Biochemist: A lone tryptophan marks the site on our target, a putative 4-hydroxy-4-methyl-2-oxoglutarate aldolase.

The target's sequence is: MTTTSVIGAETLETLRGIPTQTLIDGLWVMGWPMSFIHGAKPLQTGQHMAGRAVTLRFVPHRPDLAADKPKGADSAEYVAFELCGPENVLVIDAMGWEYSSIGGDIKFLRLMQRKVGGLVTDGAVRDSNALKEYGFPVYAANLTAKQGPAEFWPWQVNDAIQCGGVLVRPGDAIVGDDDGAVVVPAGAVDEVIRIAHEREEVEEIIKAQLEVEQCSPGKYYPFNERTWQLFEEKTGKKRIT

The starting design, a 69-residue minibinder, is: SYVEQVINDFKLEKALYKKQLREARKDPNSSPRVIKVIKEFYKRQKPYFKVRYKIAKEKDKEEARRRRR

Folding the sequences together gives this model.
Amino acid sequence: MTTTSVIGAETLETLRGIPTQTLIDGLWVMGWPMSFIHGAKPLQTGQHMAGRAVTLRFVPHRPDLAADKPKGADSAEYVAFELCGPENVLVIDAMGWEYSSIGGDIKFLRLMQRKVGGLVTDGAVRDSNALKEYGFPVYAANLTAKQGPAEFWPWQVNDAIQCGGVLVRPGDAIVGDDDGAVVVPAGAVDEVIRIAHEREEVEEIIKAQLEVEQCSPGKYYPFNERTWQLFEEKTGKKRIT
Amino acid sequence: SYVEQVINDFKLEKALYKKQLREARKDPNSSPRVIKVIKEFYKRQKPYFKVRYKIAKEKDKEEARRRRR
């Protein structure tokens, strides 16, 4: 049975404050795939990203599809750019093809004008210096000067895709920091946040205890009965996991 | 309540849809495909909200039963 949760601005702001590794751990505790977008690395360090996915899928070039593809402003990529705003991250499925760019400064100027919350691809981008100056977070598998149109082109907008080996549905939360980009499924977001906040609190308590006790981290980590006893003693809270 | 969450989610989805549609219509050079994609996405969400509402009603009934116990 399929359900959808709609992620609002307050939830996105909450997600932006949670480290990607903690979100991955939360998904893992829930028995959910650890939806880390493989290969996509931040163009700049120190940026934090959270937004609802707008998706764009590239397909391999083929002459019969080339004859049928929409042109100009009707092209899938430009349509996708027009769907993007501050609460969105554009996720581009490039089939993991990191040898040719899916875009550069001309194309992505529109994303800057639309104030997109970020861009993530399992492919390559070009014009890296211009993209850094545009200011929005960019995660790509590679940088290349090579143009892409002979090899693939944009085809499908705002439908389910894969990126870096993980499923992305439009409206999923895409969260990024210096360690990478993670997909938080829309239906899992409320539970992941609760679990992630608990794990952050436990980790802070462990760190503080290890500074005072000067013992092996193995006493409390991975989380064990001693860990949860300490958590309950320090906070008075019942564990949720 | 679970039903309240579903109603709030649908209201948010509708608000996002209306905002996107309004912005797209303001641009006289915007591709007609932009409006089409916005409308198609919103249309795809409605059946999911119907299913969520039904499930939420059952969850609220279960919670009411537990509180009486």

Structural biologist: All the structures are computed, and every verdict on binding is a prediction drawn from a modelled interface, with nothing measured. Each mutant is made from, and compared with, the best design so far.

Biochemist: Does the Asp9Tyr, Val34Lys, Arg52Leu mutant improve binding?

Structural biologist: No, a large regression is predicted. Originally, Asp9 in helix 1 grazes target residues 4 to 6. In helix 2, Val34 rests on target Val79 and Glu82, and binder Arg52 hydrogen-bonds to the backbone of target Thr4. The mutant cannot be placed reliably, so the culprit is unclear.

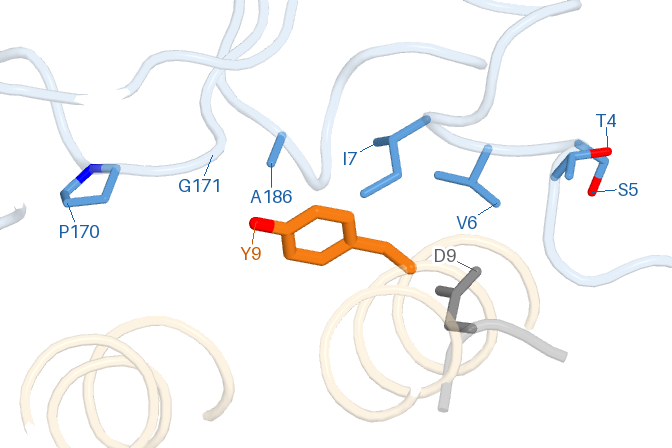
Asp9Tyr near target Thr4, Ser5 and Val6, with the old side chain gray, the new one orange and target residues blue. Here and below, any dashes link polar atoms that lie close in one sampled model; the text counts only contacts that most of the models share.

Biochemist: Is the binder improved by Asp9Glu and Glu23His?

Structural biologist: It appears not; predicted binding worsens, and no trustworthy pose emerges. Position 9 keeps its charge but lengthens, while histidine removes the helix 1 acid that pairs with target Arg114. Either could contribute.

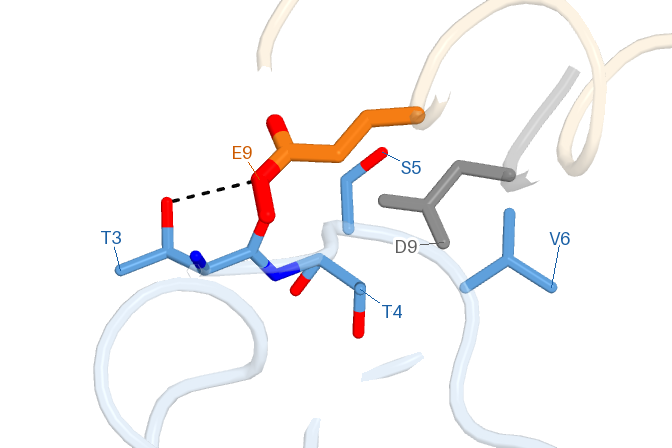
Asp9Glu beside target Thr3 through Val6.

Biochemist: True or false: the Asp9Thr, Arg44Lys mutant binds less tightly than the best design so far.

Structural biologist: True, it is predicted to bind less tightly. Arg44, in helix 2, hydrogen-bonds to the backbone of target Asn158. Lysine may not reproduce arginine's reach and geometry, but the mutant's placement is uncertain, and position 9 also loses its charge.

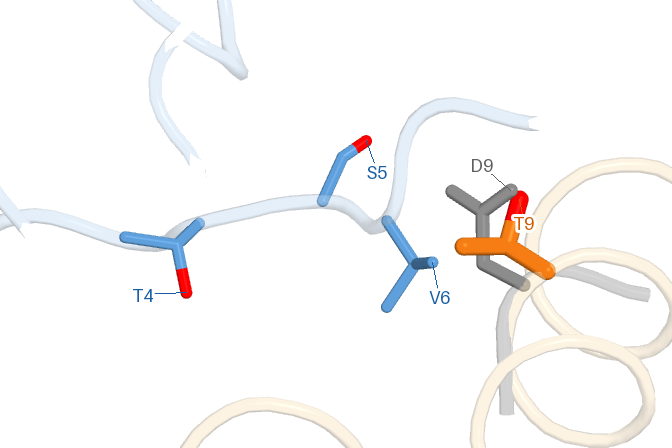
Asp9Thr beside target Thr4, Ser5 and Val6.

Biochemist: Do Glu13Leu and Val51Leu strengthen the binder's hold?

Structural biologist: No, predicted binding stays roughly where it was. Either side chain at position 13 in helix 1 lies against target Val6, and position 51 makes no lasting contact.

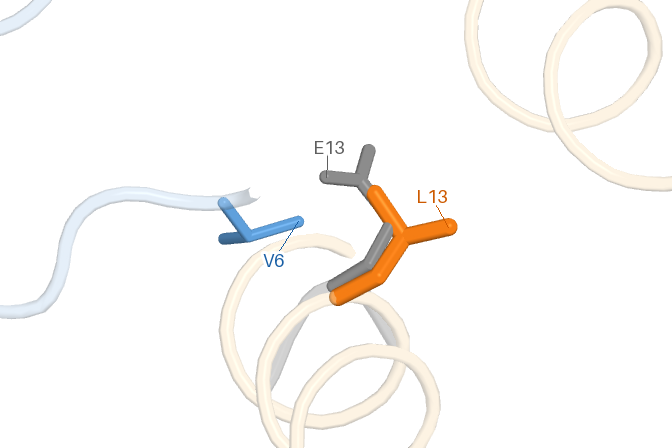
Glu13Leu beside target Val6.

Biochemist: Does Ser31Asn with Val37Asn represent an improvement?

Structural biologist: No, a large predicted regression, with no dependable pose. The binder's loop residue Ser31 originally hydrogen-bonds to target Asp74, and Val37 in helix 2 meets target Val79. A polar amide probably suits that hydrophobic spot poorly, though the mutations are not separated.

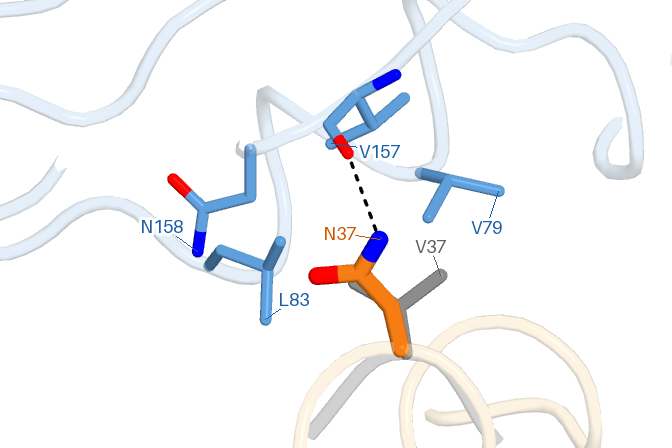
Val37Asn among target Val79, Leu83, Val157 and Asn158.

Biochemist: Is the binder improved by Ile38Phe and Arg52Gln?

Structural biologist: It appears not; computed binding worsens greatly. Ile38 in helix 2 sits against target Leu83, where a ring may be too bulky, and binder Arg52 lies along target Thr3 and Thr4. Without a reliable mutant pose, crowding remains a guess.

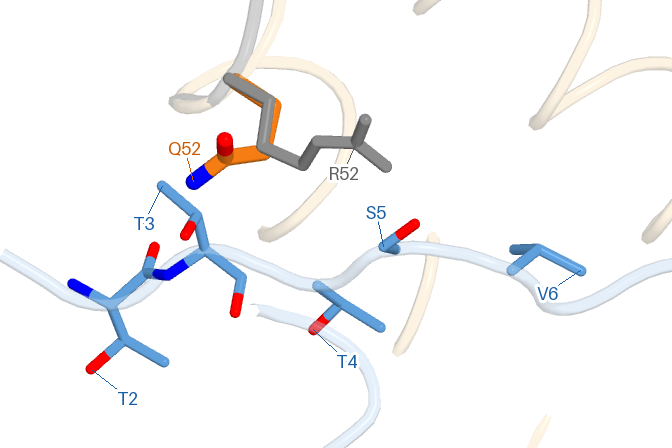
Arg52Gln, laid onto the earlier design's pose, beside target Thr2 through Val6.

Biochemist: True or false: Gln5Lys with Tyr48Glu loosens binding.

Structural biologist: False; it is predicted to bind more tightly, and both mutations carry forward. Gln5 in helix 1 has no steady partner, whereas lysine forms a salt bridge with target Asp190. Position 48 in helix 2 only brushes target Thr4 and Arg169, before and after. The new charge pair is a plausible reason, though not isolated.

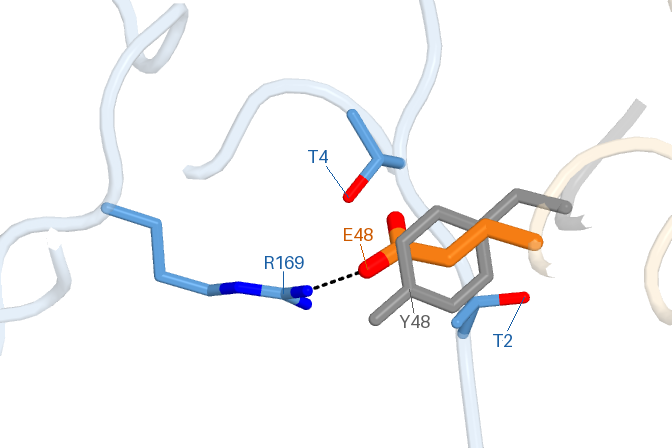
Tyr48Glu near target Thr2, Thr4 and Arg169.

Biochemist: Do Arg52Asn and Arg69Gln strengthen the hold?

Structural biologist: Yes, predicted binding strengthens, and both are kept. The contacts do not explain it. Binder position 52 trades its packing and its bond to the backbone of target Thr4 for glancing contacts, binder Phe49 leaves target Val6, and terminal position 69 has no partner.

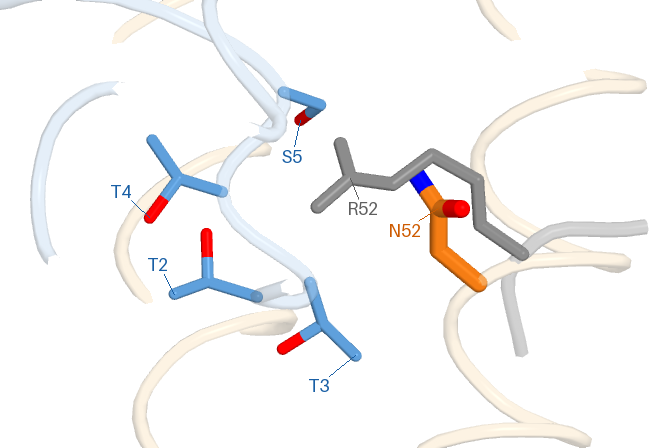
Arg52Asn beside target Thr2 through Ser5.

Biochemist: Is the Pro32Arg, Arg44Gln mutant an improvement?

Structural biologist: No, a regression is predicted. Position 32, at the start of helix 2, grazes target Asp74 either way. Gln44 loses the bond to the backbone of target Asn158, which suggests that arginine's reach matters.

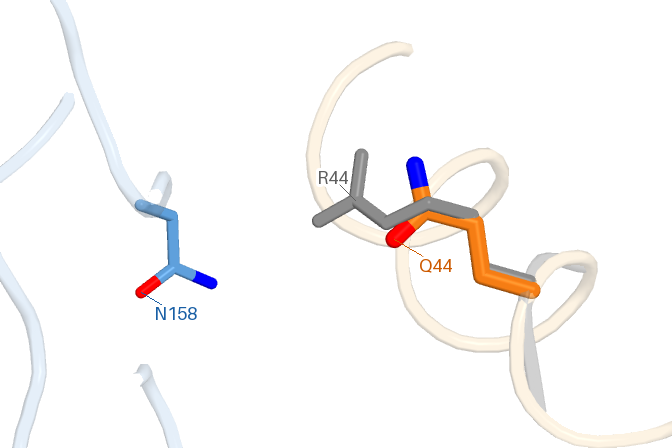
Arg44Gln near target Asn158.

Biochemist: Is the binder improved by Val34Ile and Arg44His?

Structural biologist: It appears not; modelled binding worsens. Ile34 still meets target Val79 and Glu82, but His44 lets go of target Asn158. Binder Gln20 also loses its bond to the backbone of target Leu83. Either mutation could be responsible.

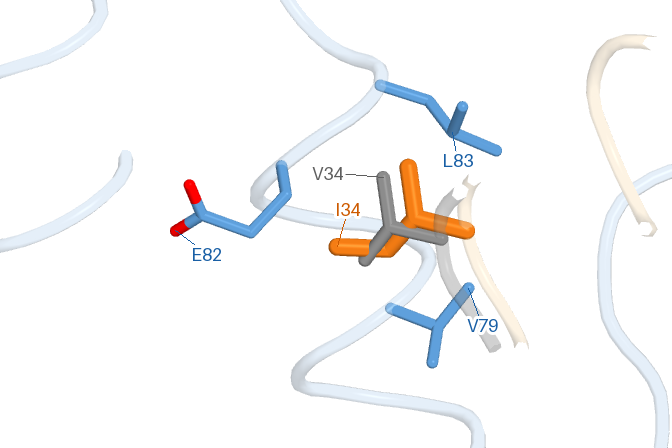
Val34Ile beside target Val79, Glu82 and Leu83.

Biochemist: True or false: the Asn29Ser, Lys36Arg, Gln45Lys mutant binds less tightly.

Structural biologist: False; tighter binding is predicted, and all three join the best design so far. None of the old residues has a steady contact. Now Ser29 in the loop skims target Ala73, and Lys45 in helix 2 skims target Ser5, while Arg36 stays free. Binder Arg33 gains a bond to the backbone of target Trp155, so the benefit may be indirect.

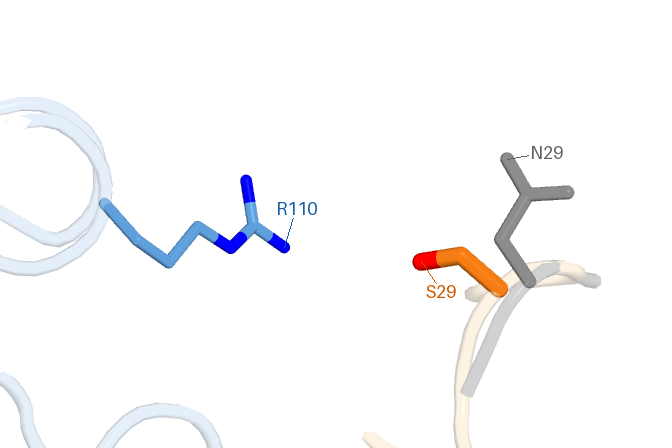
Asn29Ser near target Arg110.

Biochemist: Do Glu13Leu and Lys26Ala strengthen the hold?

Structural biologist: No, computed binding is about the same. Leu13 settles against target Val6, which glutamate only grazes here, but binder Asp9 loses contacts with target Ser5 and Val6, perhaps cancelling the gain. Position 26 in helix 1 stays off the interface.

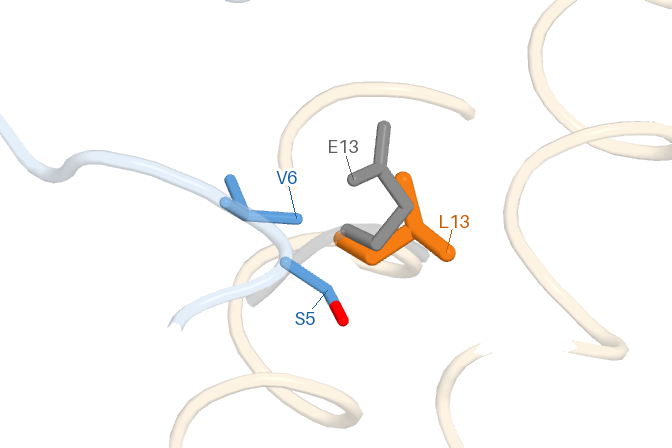
Glu13Leu beside target Ser5 and Val6.

Biochemist: Does Ser31Thr with Val34Ile improve binding?

Structural biologist: No, a large regression is predicted. Both positions keep their partners, so local contacts explain little. Elsewhere, amid gains and losses, binder Leu16 comes off target Arg52. Extra bulk might be nudging the helices.

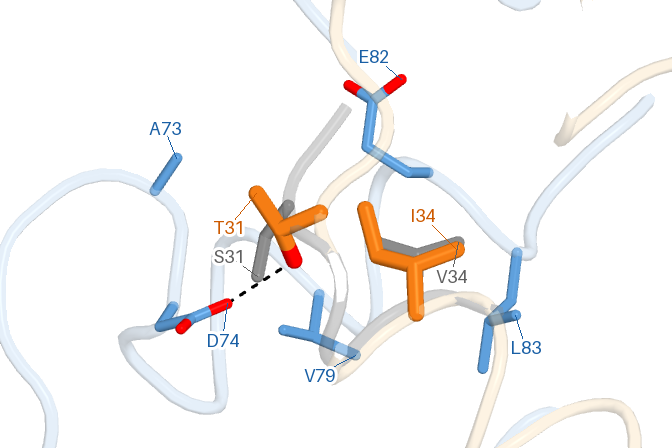
Val34Ile and Ser31Thr with target Ala73, Asp74, Val79, Glu82 and Leu83.

Biochemist: Is the binder improved by Arg25Leu and Val37Ala?

Structural biologist: It appears not; predicted binding worsens. Position 25 in helix 1 has no steady contact either way. Val37 touches target Val79 and Val157, whereas alanine meets only target Leu83. It probably covers too little of this hydrophobic patch.

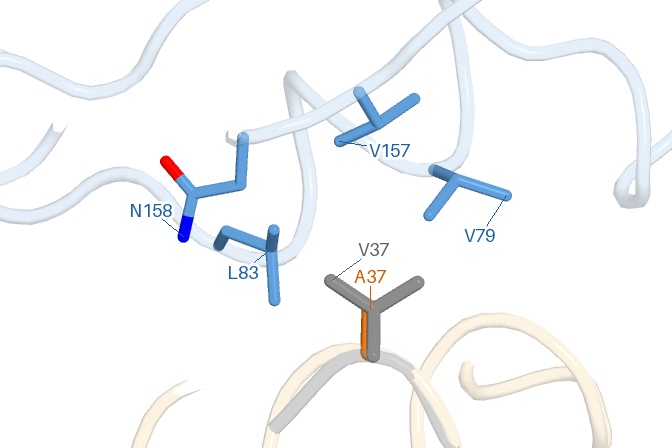
Val37Ala among target Val79, Leu83, Val157 and Asn158.

Biochemist: True or false: Ser31Thr with Phe49Leu binds less tightly than the best design so far.

Structural biologist: False; it is expected to bind more tightly, and both are kept. Thr31 preserves serine's contacts with target Ala73 and Asp74. Leu49 in helix 2 nestles against target Val6, where phenylalanine has no steady contact at this stage. Since Thr31 is tolerated here, Val34Ile looks the likelier cause of their earlier joint setback.

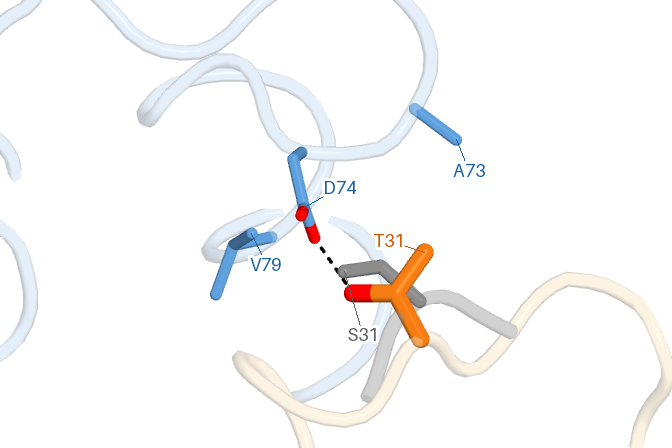
Ser31Thr beside target Ala73, Asp74 and Val79.

Biochemist: Do Phe41Tyr, Arg44Pro and Glu48Val strengthen the hold?

Structural biologist: No, predicted binding gets much weaker. The ring at position 41 moves from target Pro170 to Asn158. Pro44 gives up arginine's bonds to target Asn158 and Asp159, and Val48 loses the salt bridge that glutamate now makes with target Arg169. Proline may also distort helix 2.

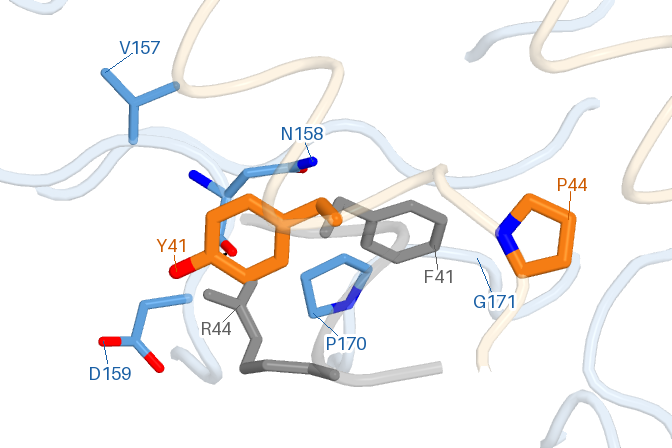
Phe41Tyr and Arg44Pro near target Asn158, Asp159 and Pro170.

Biochemist: Does the Lys5Leu, Leu12Phe mutant represent an improvement?

Structural biologist: No, a large predicted regression. Leu5 touches target Met1 in place of lysine's bonds to target Ser5 and Asp190. Position 12 in helix 1 leaves target Val6 for Thr4, Ser5, Gly171 and Ala186, and the binder shifts. The lost charge and the larger ring could both displace it.

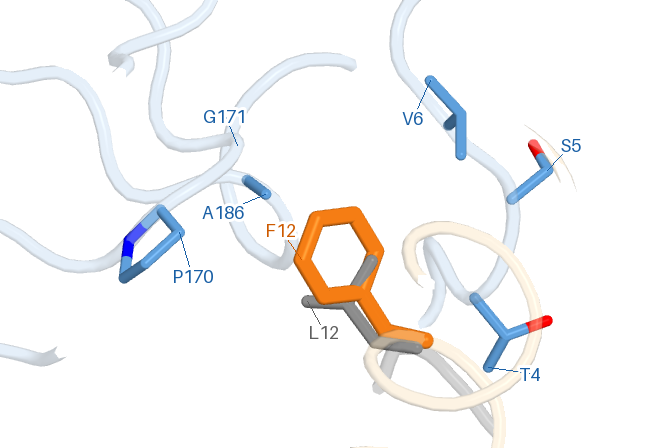
Leu12Phe, with the old binder laid onto the new pose, near target Thr4, Ser5, Val6, Gly171 and Ala186.

Biochemist: Is the binder improved by Ser29Lys, Ile38Val and Glu48Tyr?

Structural biologist: It appears not; modelled binding worsens sharply, leaving no credible pose. Beforehand, Ser29 touches target Glu82, Ile38 meets target Leu83, and Glu48 pairs with target Arg169. Reduced packing and a lost charge pair are plausible causes, though none of the mutations is isolated.

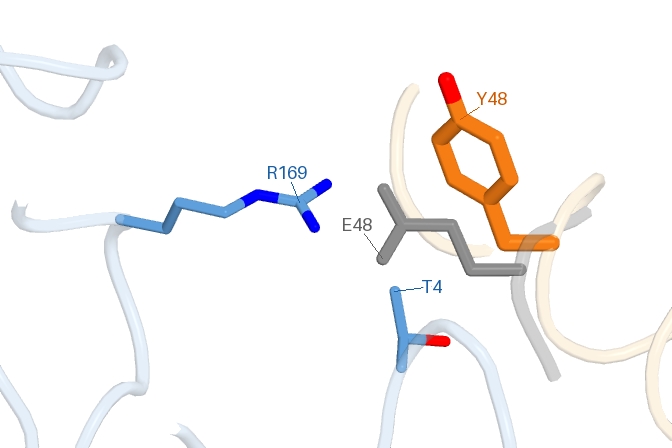
Glu48Tyr near target Thr4 and Arg169.

Biochemist: Which design is best overall?

Structural biologist: The one carrying Gln5Lys, Asn29Ser, Ser31Thr, Lys36Arg, Gln45Lys, Tyr48Glu, Phe49Leu, Arg52Asn and Arg69Gln. It is predicted to bind far better than the start, with a confidently modelled interface.

Its sequence is: SYVEKVINDFKLEKALYKKQLREARKDPSSTPRVIRVIKEFYKRKKPELKVNYKIAKEKDKEEARRRRQ

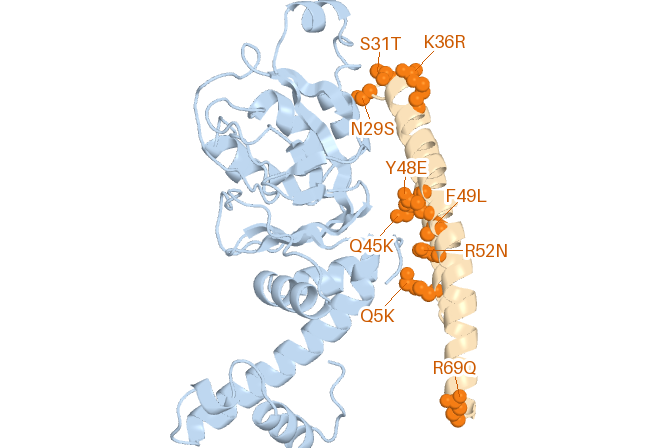
The whole final complex, with the target pale blue, the binder pale orange and side chains that differ from the start as orange spheres.

Biochemist: So what does this target want from a binder?

Structural biologist: The predictions favor closely fitted hydrophobic side chains: binder Val34, Val37 and Ile38 over target Val79 and Leu83, binder Leu12 and Leu49 around target Val6, and binder Phe41 on target Pro170.

Around these, they favor matched polar partners: binder Lys5 for target Asp190, binder Glu48 for target Arg169, and binder Arg44 for target Asp159 and the Asn158 backbone. Serine or threonine at binder position 31 hydrogen-bonds to target Asp74, while binder Gln20, Arg33, Lys45 and Asn52 engage the target's backbone.

Because the mutations come in groups, individual preferences are inferences. Still, leucine at binder position 13 brings no predicted gain, and every mutant replacing binder Asp9, Val34, Val37, Ile38 or Arg44 fares worse. The predictions argue against breaking the charge pairs at positions 5, 44 and 48, and against making the side chains over the target's hydrophobic patch larger, smaller or polar.